Fitting a nanobody to a bacterial universal stress protein

The nanobody covers a patch of the universal stress protein where a strand and the loop that follows it run between two helices. The patch offers hydrophobic side chains, exposed backbone and a cluster of charges along one edge. All structures and outcomes described here are predictions from a structural model, plausible but untested by experiment.

The target sequence is: MSFQRILIAVDDDPIAAHAADVGIGLARSLQAQVALVHSIDPSPIFTPESGVEATELALRAAQEGARLMADFRAKLPAESHVLQFIPQGAPGDEIVRAAKEWEADLIVVGSHGRRGLTRTLVGSVAEAVMRKSPCPILVVRAKE

The starting nanobody is: EVQLVESGGGLVQAGGSLRLSCVASGITLDSLVLAWYRQPPGNERDWVATIWYDATNYADSVKGRFTVSRDNAKNTLYLQMNSLEPEDTATYYCWDLINDIWGQGTLVTVSS

Predicted complex (target, then binder):
Amino acid sequence: MSFQRILIAVDDDPIAAHAADVGIGLARSLQAQVALVHSIDPSPIFTPESGVEATELALRAAQEGARLMADFRAKLPAESHVLQFIPQGAPGDEIVRAAKEWEADLIVVGSHGRRGLTRTLVGSVAEAVMRKSPCPILVVRAKE
Amino acid sequence: EVQLVESGGGLVQAGGSLRLSCVASGITLDSLVLAWYRQPPGNERDWVATIWYDATNYADSVKGRFTVSRDNAKNTLYLQMNSLEPEDTATYYCWDLINDIWGQGTLVTVSS
């Protein structure tokens, strides 16, 4: 048994970046297929009073997420068939949905988000993925 | 393998309407950032519209006349073009911005 379809959650914080590097390294070693996912939660962007502005901000956030994922895509061979997704929604739920739809056999996530709460063992995204994942998950901690 | 194929282009009189389609294969559209571009004869490709879920944005030259939409069940991106002008004459392309995949294009000619 080996992992052949590895879904990697990507974000710009240091722990998520480290997790993505670990996942990419593993995928290269196993010659696995890779999907990169960057979820954008619209809740912090939307307000009832700013519908049009929220739409423009959401689209800008999606385009910036695409640039972030391109940096990680570049770490895989150019000829590789790497799929990339930017779902809209709560990150934990959308990572799990992407894994189900793409039939991932491993999910790679960071243990915490951007800052994370001090003294928690896992952040809310990693916790949600652990509870709901259809497949094994690799939770990557900070390097220290 | 991932492909995007445009269709629906043709000759139409000024003031008319046309709907372009872009059918995807090898990838589902629902979590992608998708765009329409157009290339007028002898010019560079110009941005027309972008869509991500319900978020859309349009070039000023087409606002109010063009509507981008998608049907995830048919894995298809649409561009509804109304009140067409001769300046809308171009080859229209759909683009998956995230994965950097372009369609082959469909020609739209608007006659006076």

Residues are numbered sequentially along each chain, not by an antibody scheme. Every mutation is in the binder, and each mutant is built on and compared with the reference, the best design so far.

The first mutation is N57→K, in CDR2, where the asparagine rests against target L59. Against the reference, it likely ties on binding. The lysine leaves L59 and forms a salt bridge with target E56, apparently trading one contact for another of similar worth. N57 stays.

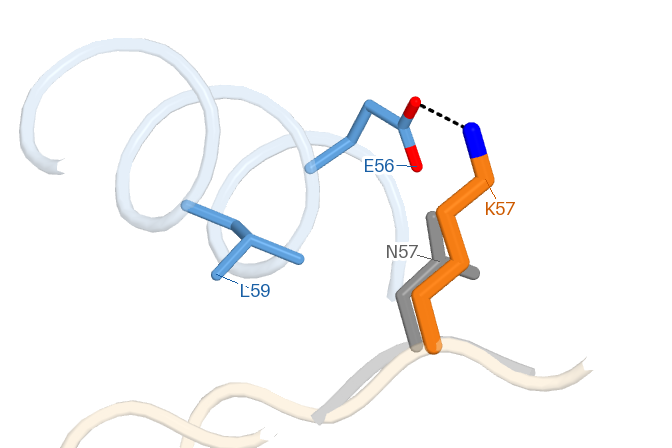
N57→K beside target E56 and L59, with the old side chain gray, the new one orange and target residues blue. Dashes in these pictures mark polar contacts in a single prediction; only those that persist from model to model count as bonds in the text.

Also in CDR2, Y53→I replaces a tyrosine that lies against target P87 and Q88 and hydrogen-bonds to the Q88 backbone. Binding is predicted to be much weaker, and no reliable pose emerges. Isoleucine has neither a flat ring nor a hydroxyl, so it probably cannot reproduce this fit to the loop.

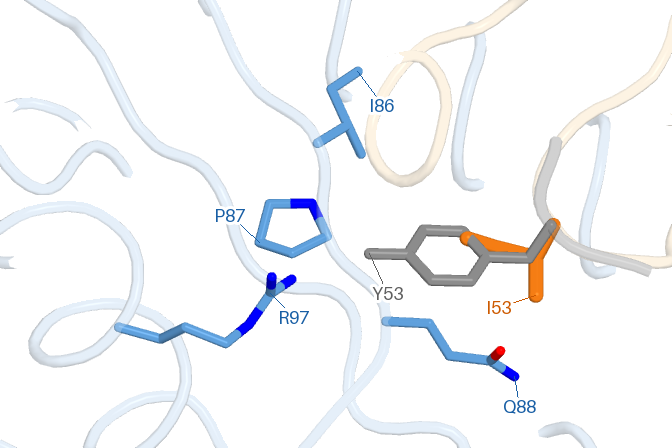
Y53→I with target I86, P87, Q88 and R97.

The next mutant combines Y53→R with S31→G in CDR1. The serine touches target F85 and P87, and its backbone hydrogen-bonds to that of I86. With both mutations, affinity will probably fall sharply. The complex cannot be modelled with confidence, and this mutant alone cannot show which change is responsible.

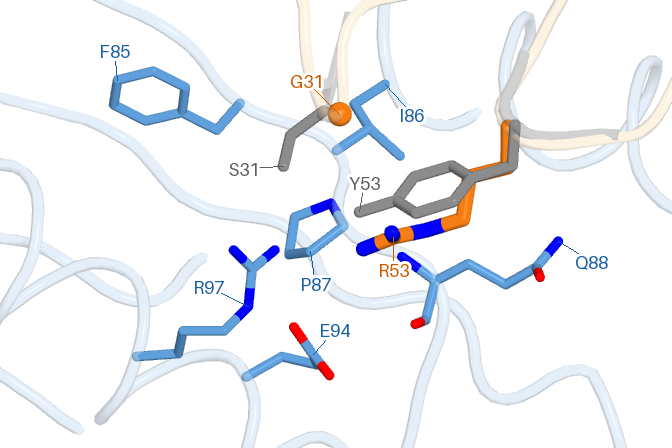
Y53→R and S31→G, laid onto the reference pose, near target F85 to Q88, E94 and R97.

Y53→R is then made alone, again replacing the ring on target P87 and Q88. It likely loses heavily on binding, with no dependable pose. The arginine is thus enough to produce such a loss, perhaps because a flexible, charged chain is a poor substitute for the ring. Y53 and S31 both stay.

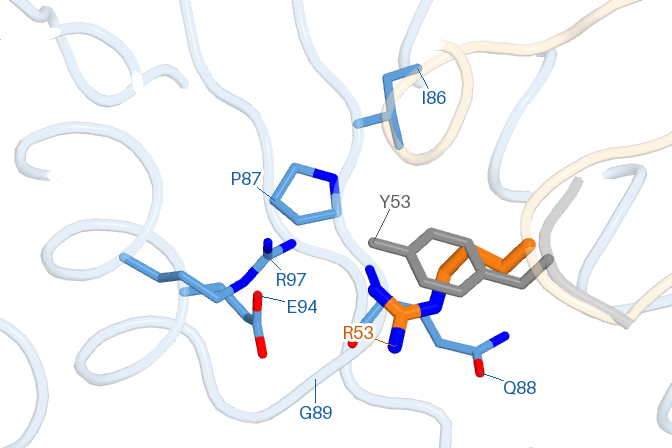
Y53→R, laid onto the reference pose, near target I86 to G89, E94 and R97.

In CDR1, V33→I lengthens a side chain that only grazes target A62 and I86. Predicted binding is stronger. The isoleucine packs against both residues and reaches Q63, suggesting that its extra carbon fills a gap between helix and loop. This mutant becomes the reference.

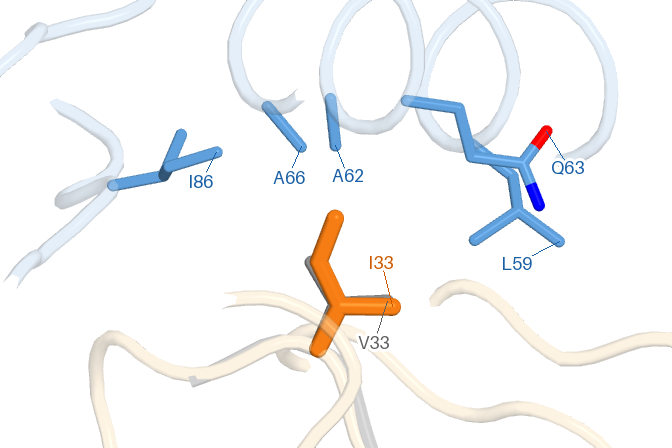
V33→I with target L59, A62, Q63, A66 and I86.

In CDR3, I98→L alters a residue that contacts target Q84 and I86 and bonds to Q84 through its own backbone. Affinity will probably drop steeply. The binder adopts a different pose, with the leucine against target A62 and Q63 and the Q84 bond gone. Since the two side chains are isomers, shape seems to matter here as well as hydrophobicity. I98 is retained.

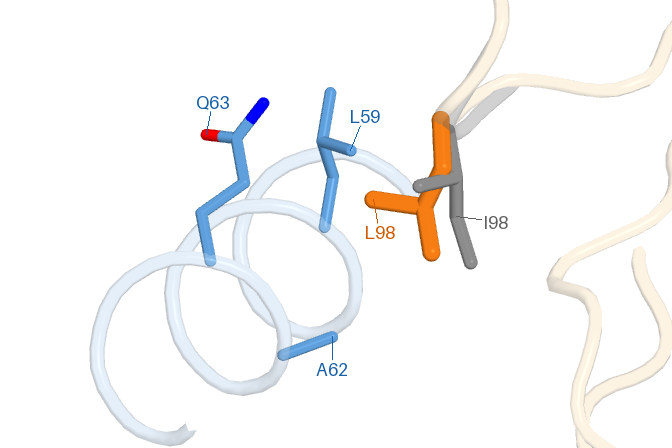
I98→L, with the old binder laid onto the mutant's pose, near target L59, A62 and Q63.

Next door, N99→S shortens an asparagine that touches target Q84 and hydrogen-bonds to its backbone. The mutant likely loses by a wide margin, and its placement on the target is uncertain. Serine can form hydrogen bonds but may be too short to make this one. N99 stays.

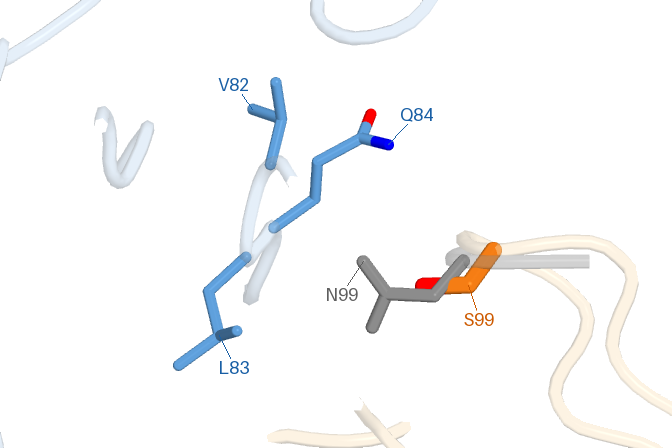
N99→S beside target V82, L83 and Q84.

T28→P and D30→R are made together in CDR1. The threonine scarcely reaches target E101, while the aspartate forms a salt bridge with target R97 but lies near the like charge of E101. Binding is predicted to be much stronger. The proline packs on target F85, and the arginine pairs with E94 and E101 while lying against R97, despite their shared charge. Binder I27 and L32 gain contacts with target L83 and F85, respectively, while S31 loses F85 and I33 loses Q63. Better charge matching and a stiffer loop may both contribute, but their effects cannot be separated. The double mutant becomes the reference.

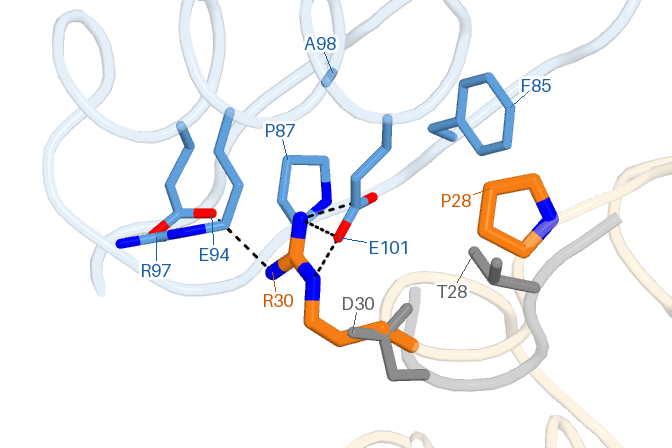
D30→R and T28→P with target F85, P87, E94, R97, A98 and E101.

W52→I replaces a CDR2 tryptophan that spans target I40, A58, A62, I86 and Q88 and hydrogen-bonds to the I86 backbone. Affinity will probably decrease greatly. The isoleucine reaches only A58 and L59, and binder Y53 moves its hydrogen bond from Q88 to I86. The broad indole appears to fill the space between helix and loop while positioning its neighbor. W52 is kept.

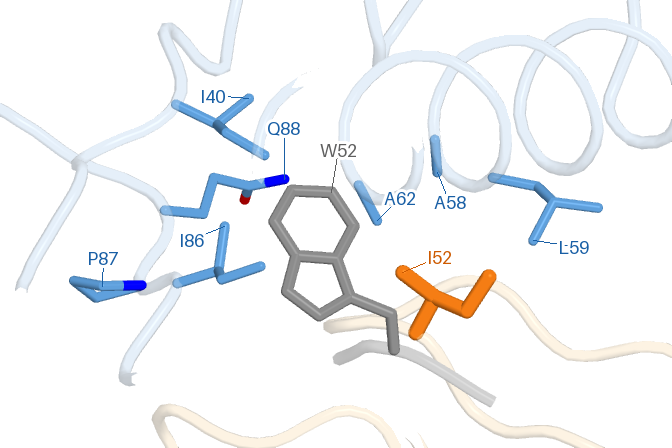
W52→I among target I40, A58, L59, A62 and I86 to Q88.

S31→F enlarges a residue that now touches target P87 and keeps its backbone bond to I86. Against the reference, it likely wins on binding. The bond survives, and the ring packs against target F85, P87, R97, A98 and E101. Binder R30 gives up its salt bridge with E94 but packs against E101, and L32 leaves F85. The ring presumably buries surface that serine left open. This mutant is the new reference.

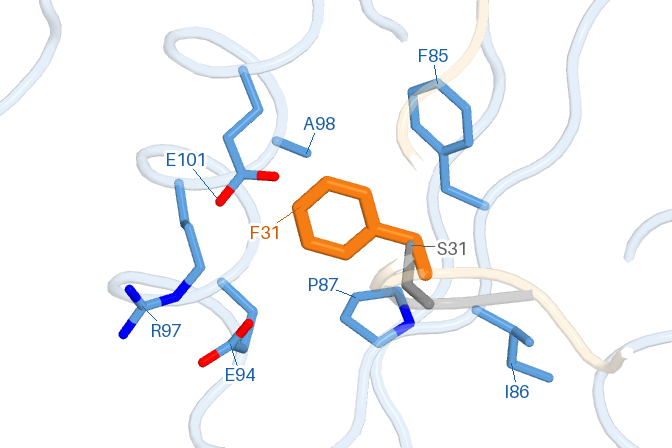
S31→F with target F85 to P87, E94, R97, A98 and E101.

P28→N removes a proline that by now contacts target F85, E101 and W102. Predicted binding is weaker. The asparagine only brushes E101, and binder R30 turns from R97 and E101 to pair with E94. Proline probably supplies a nonpolar face for the two aromatic residues and holds the loop in shape. It remains in place.

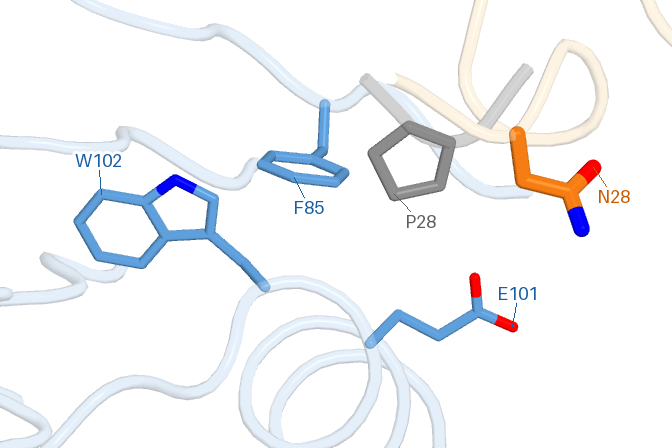
P28→N beside target F85, E101 and W102.

N99→R lengthens the asparagine, which now lies against target L83 as well as Q84 and still bonds to the Q84 backbone. Affinity will probably decline sharply. The arginine hardly meets Q84 and the binder shifts, so that its V2 leaves target L83 and its I27 and P28 leave F85. New contacts elsewhere, including binder W47 on target T55, apparently do not compensate. The reference is unchanged.

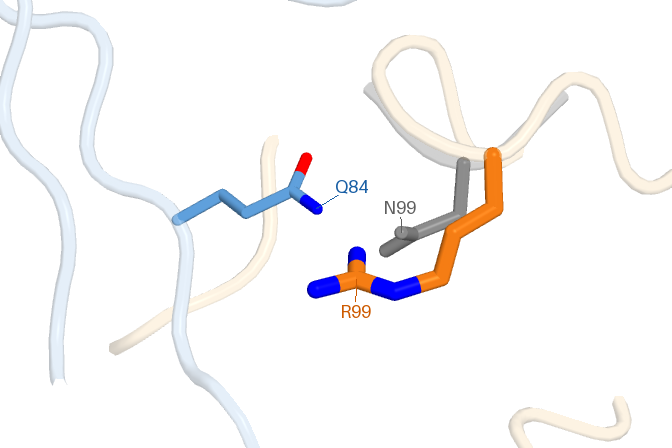
N99→R near target Q84, with the old binder laid onto the mutant's pose.

Another mutant pairs F31→W with I98→Q. The phenylalanine sits among target F85, P87, R97, A98 and E101, and the isoleucine against A66, Q84 and I86. The pair likely loses on binding. Tryptophan keeps the same partners, whereas glutamine keeps the backbone bond to Q84 but packs only on I86. Binder V2, P28 and R30 also each lose a contact. Poorer packing at 98 is a plausible cause, though the larger ring at 31 could be crowding CDR1. Neither mutation is kept.

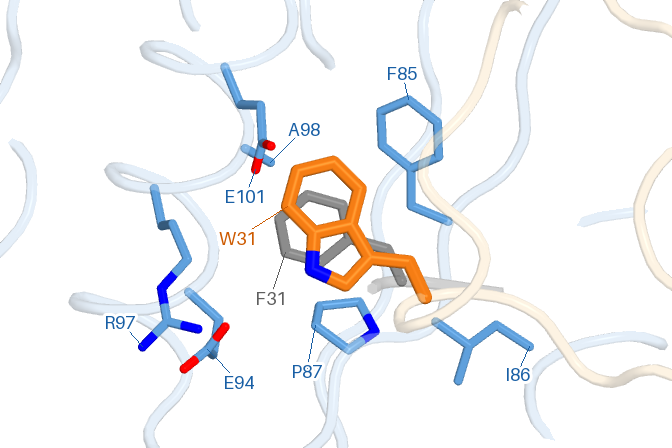
F31→W with target F85 to P87, E94, R97, A98 and E101.

N99→F puts an aromatic ring in place of the amide that contacts target L83 and Q84. Binding is expected to be much weaker. The ring makes little contact with Q84, and the pose shifts, again pulling binder V2, I27 and P28 from their partners on the strand. With smaller, charged and aromatic replacements all faring poorly, the reach and hydrogen bonding of asparagine seem specifically suited to this site. N99 stays.

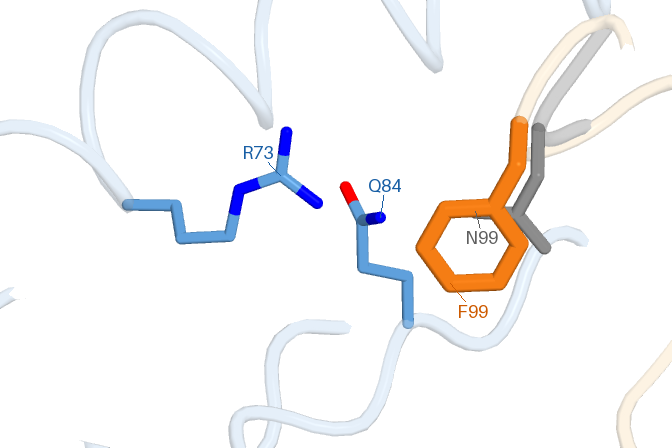
N99→F near target R73 and Q84, with the old binder laid onto the mutant's pose.

Y53→K replaces the tyrosine that rests on target P87 and bonds to the Q88 backbone. Affinity will probably decrease. Lysine still touches Q88 but loses P87 and the hydrogen bond, and binder N99 slips off target L83. Like isoleucine and arginine, it lacks the ring and hydroxyl that seem to suit this loop. The contacts do not explain why its loss is milder, and it is tested on a different reference. Y53 is retained.

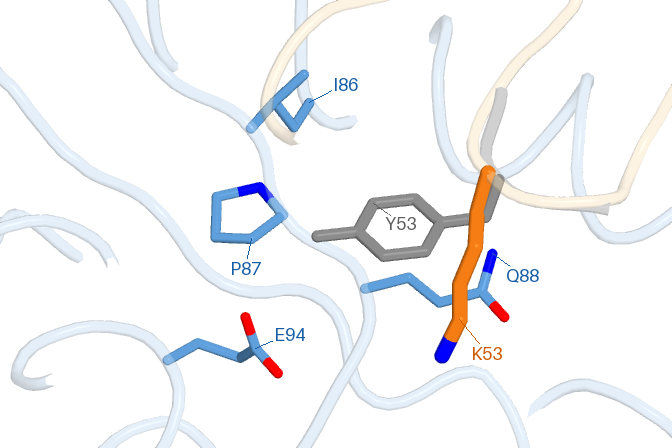
Y53→K beside target I86 to Q88 and E94.

The best design overall carries T28→P, D30→R, S31→F and V33→I, all in CDR1. It is predicted to bind far more strongly than the starting nanobody, and its interface is modelled with confidence.

Its sequence is: EVQLVESGGGLVQAGGSLRLSCVASGIPLRFLILAWYRQPPGNERDWVATIWYDATNYADSVKGRFTVSRDNAKNTLYLQMNSLEPEDTATYYCWDLINDIWGQGTLVTVSS

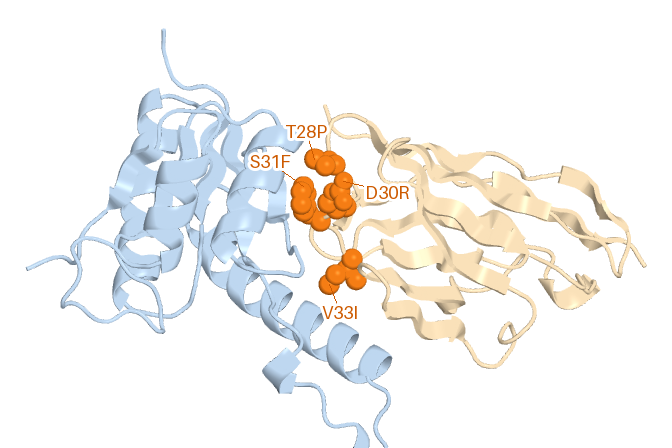
The final complex, with the target pale blue, the binder pale orange and side chains that differ from the start as orange spheres.

The predictions favor a binder that follows the target from L83 to Q88 and satisfies its exposed backbone. That calls for asparagine at binder position 99 to bond with Q84, tryptophan at 52 to bond with I86 and fill the space beside it, and tyrosine at 53 to cover P87 and bond with Q88. Isoleucines at 33 and 98 supply closely fitted packing between target I86 and the helix bearing A62 and A66.

On the other side of the strand, the predictions favor phenylalanine at binder position 31, between target F85, P87 and the neighboring helix, and proline at 28, against F85 and W102. Arginine at 30 suits target E101, although its benefit is seen only together with the proline. An added salt bridge from position 57 brings no predicted gain. The changes to avoid are those that remove the aromatic rings at 52 and 53, alter the branching at 98, put a polar side chain at 28 or replace the amide at 99.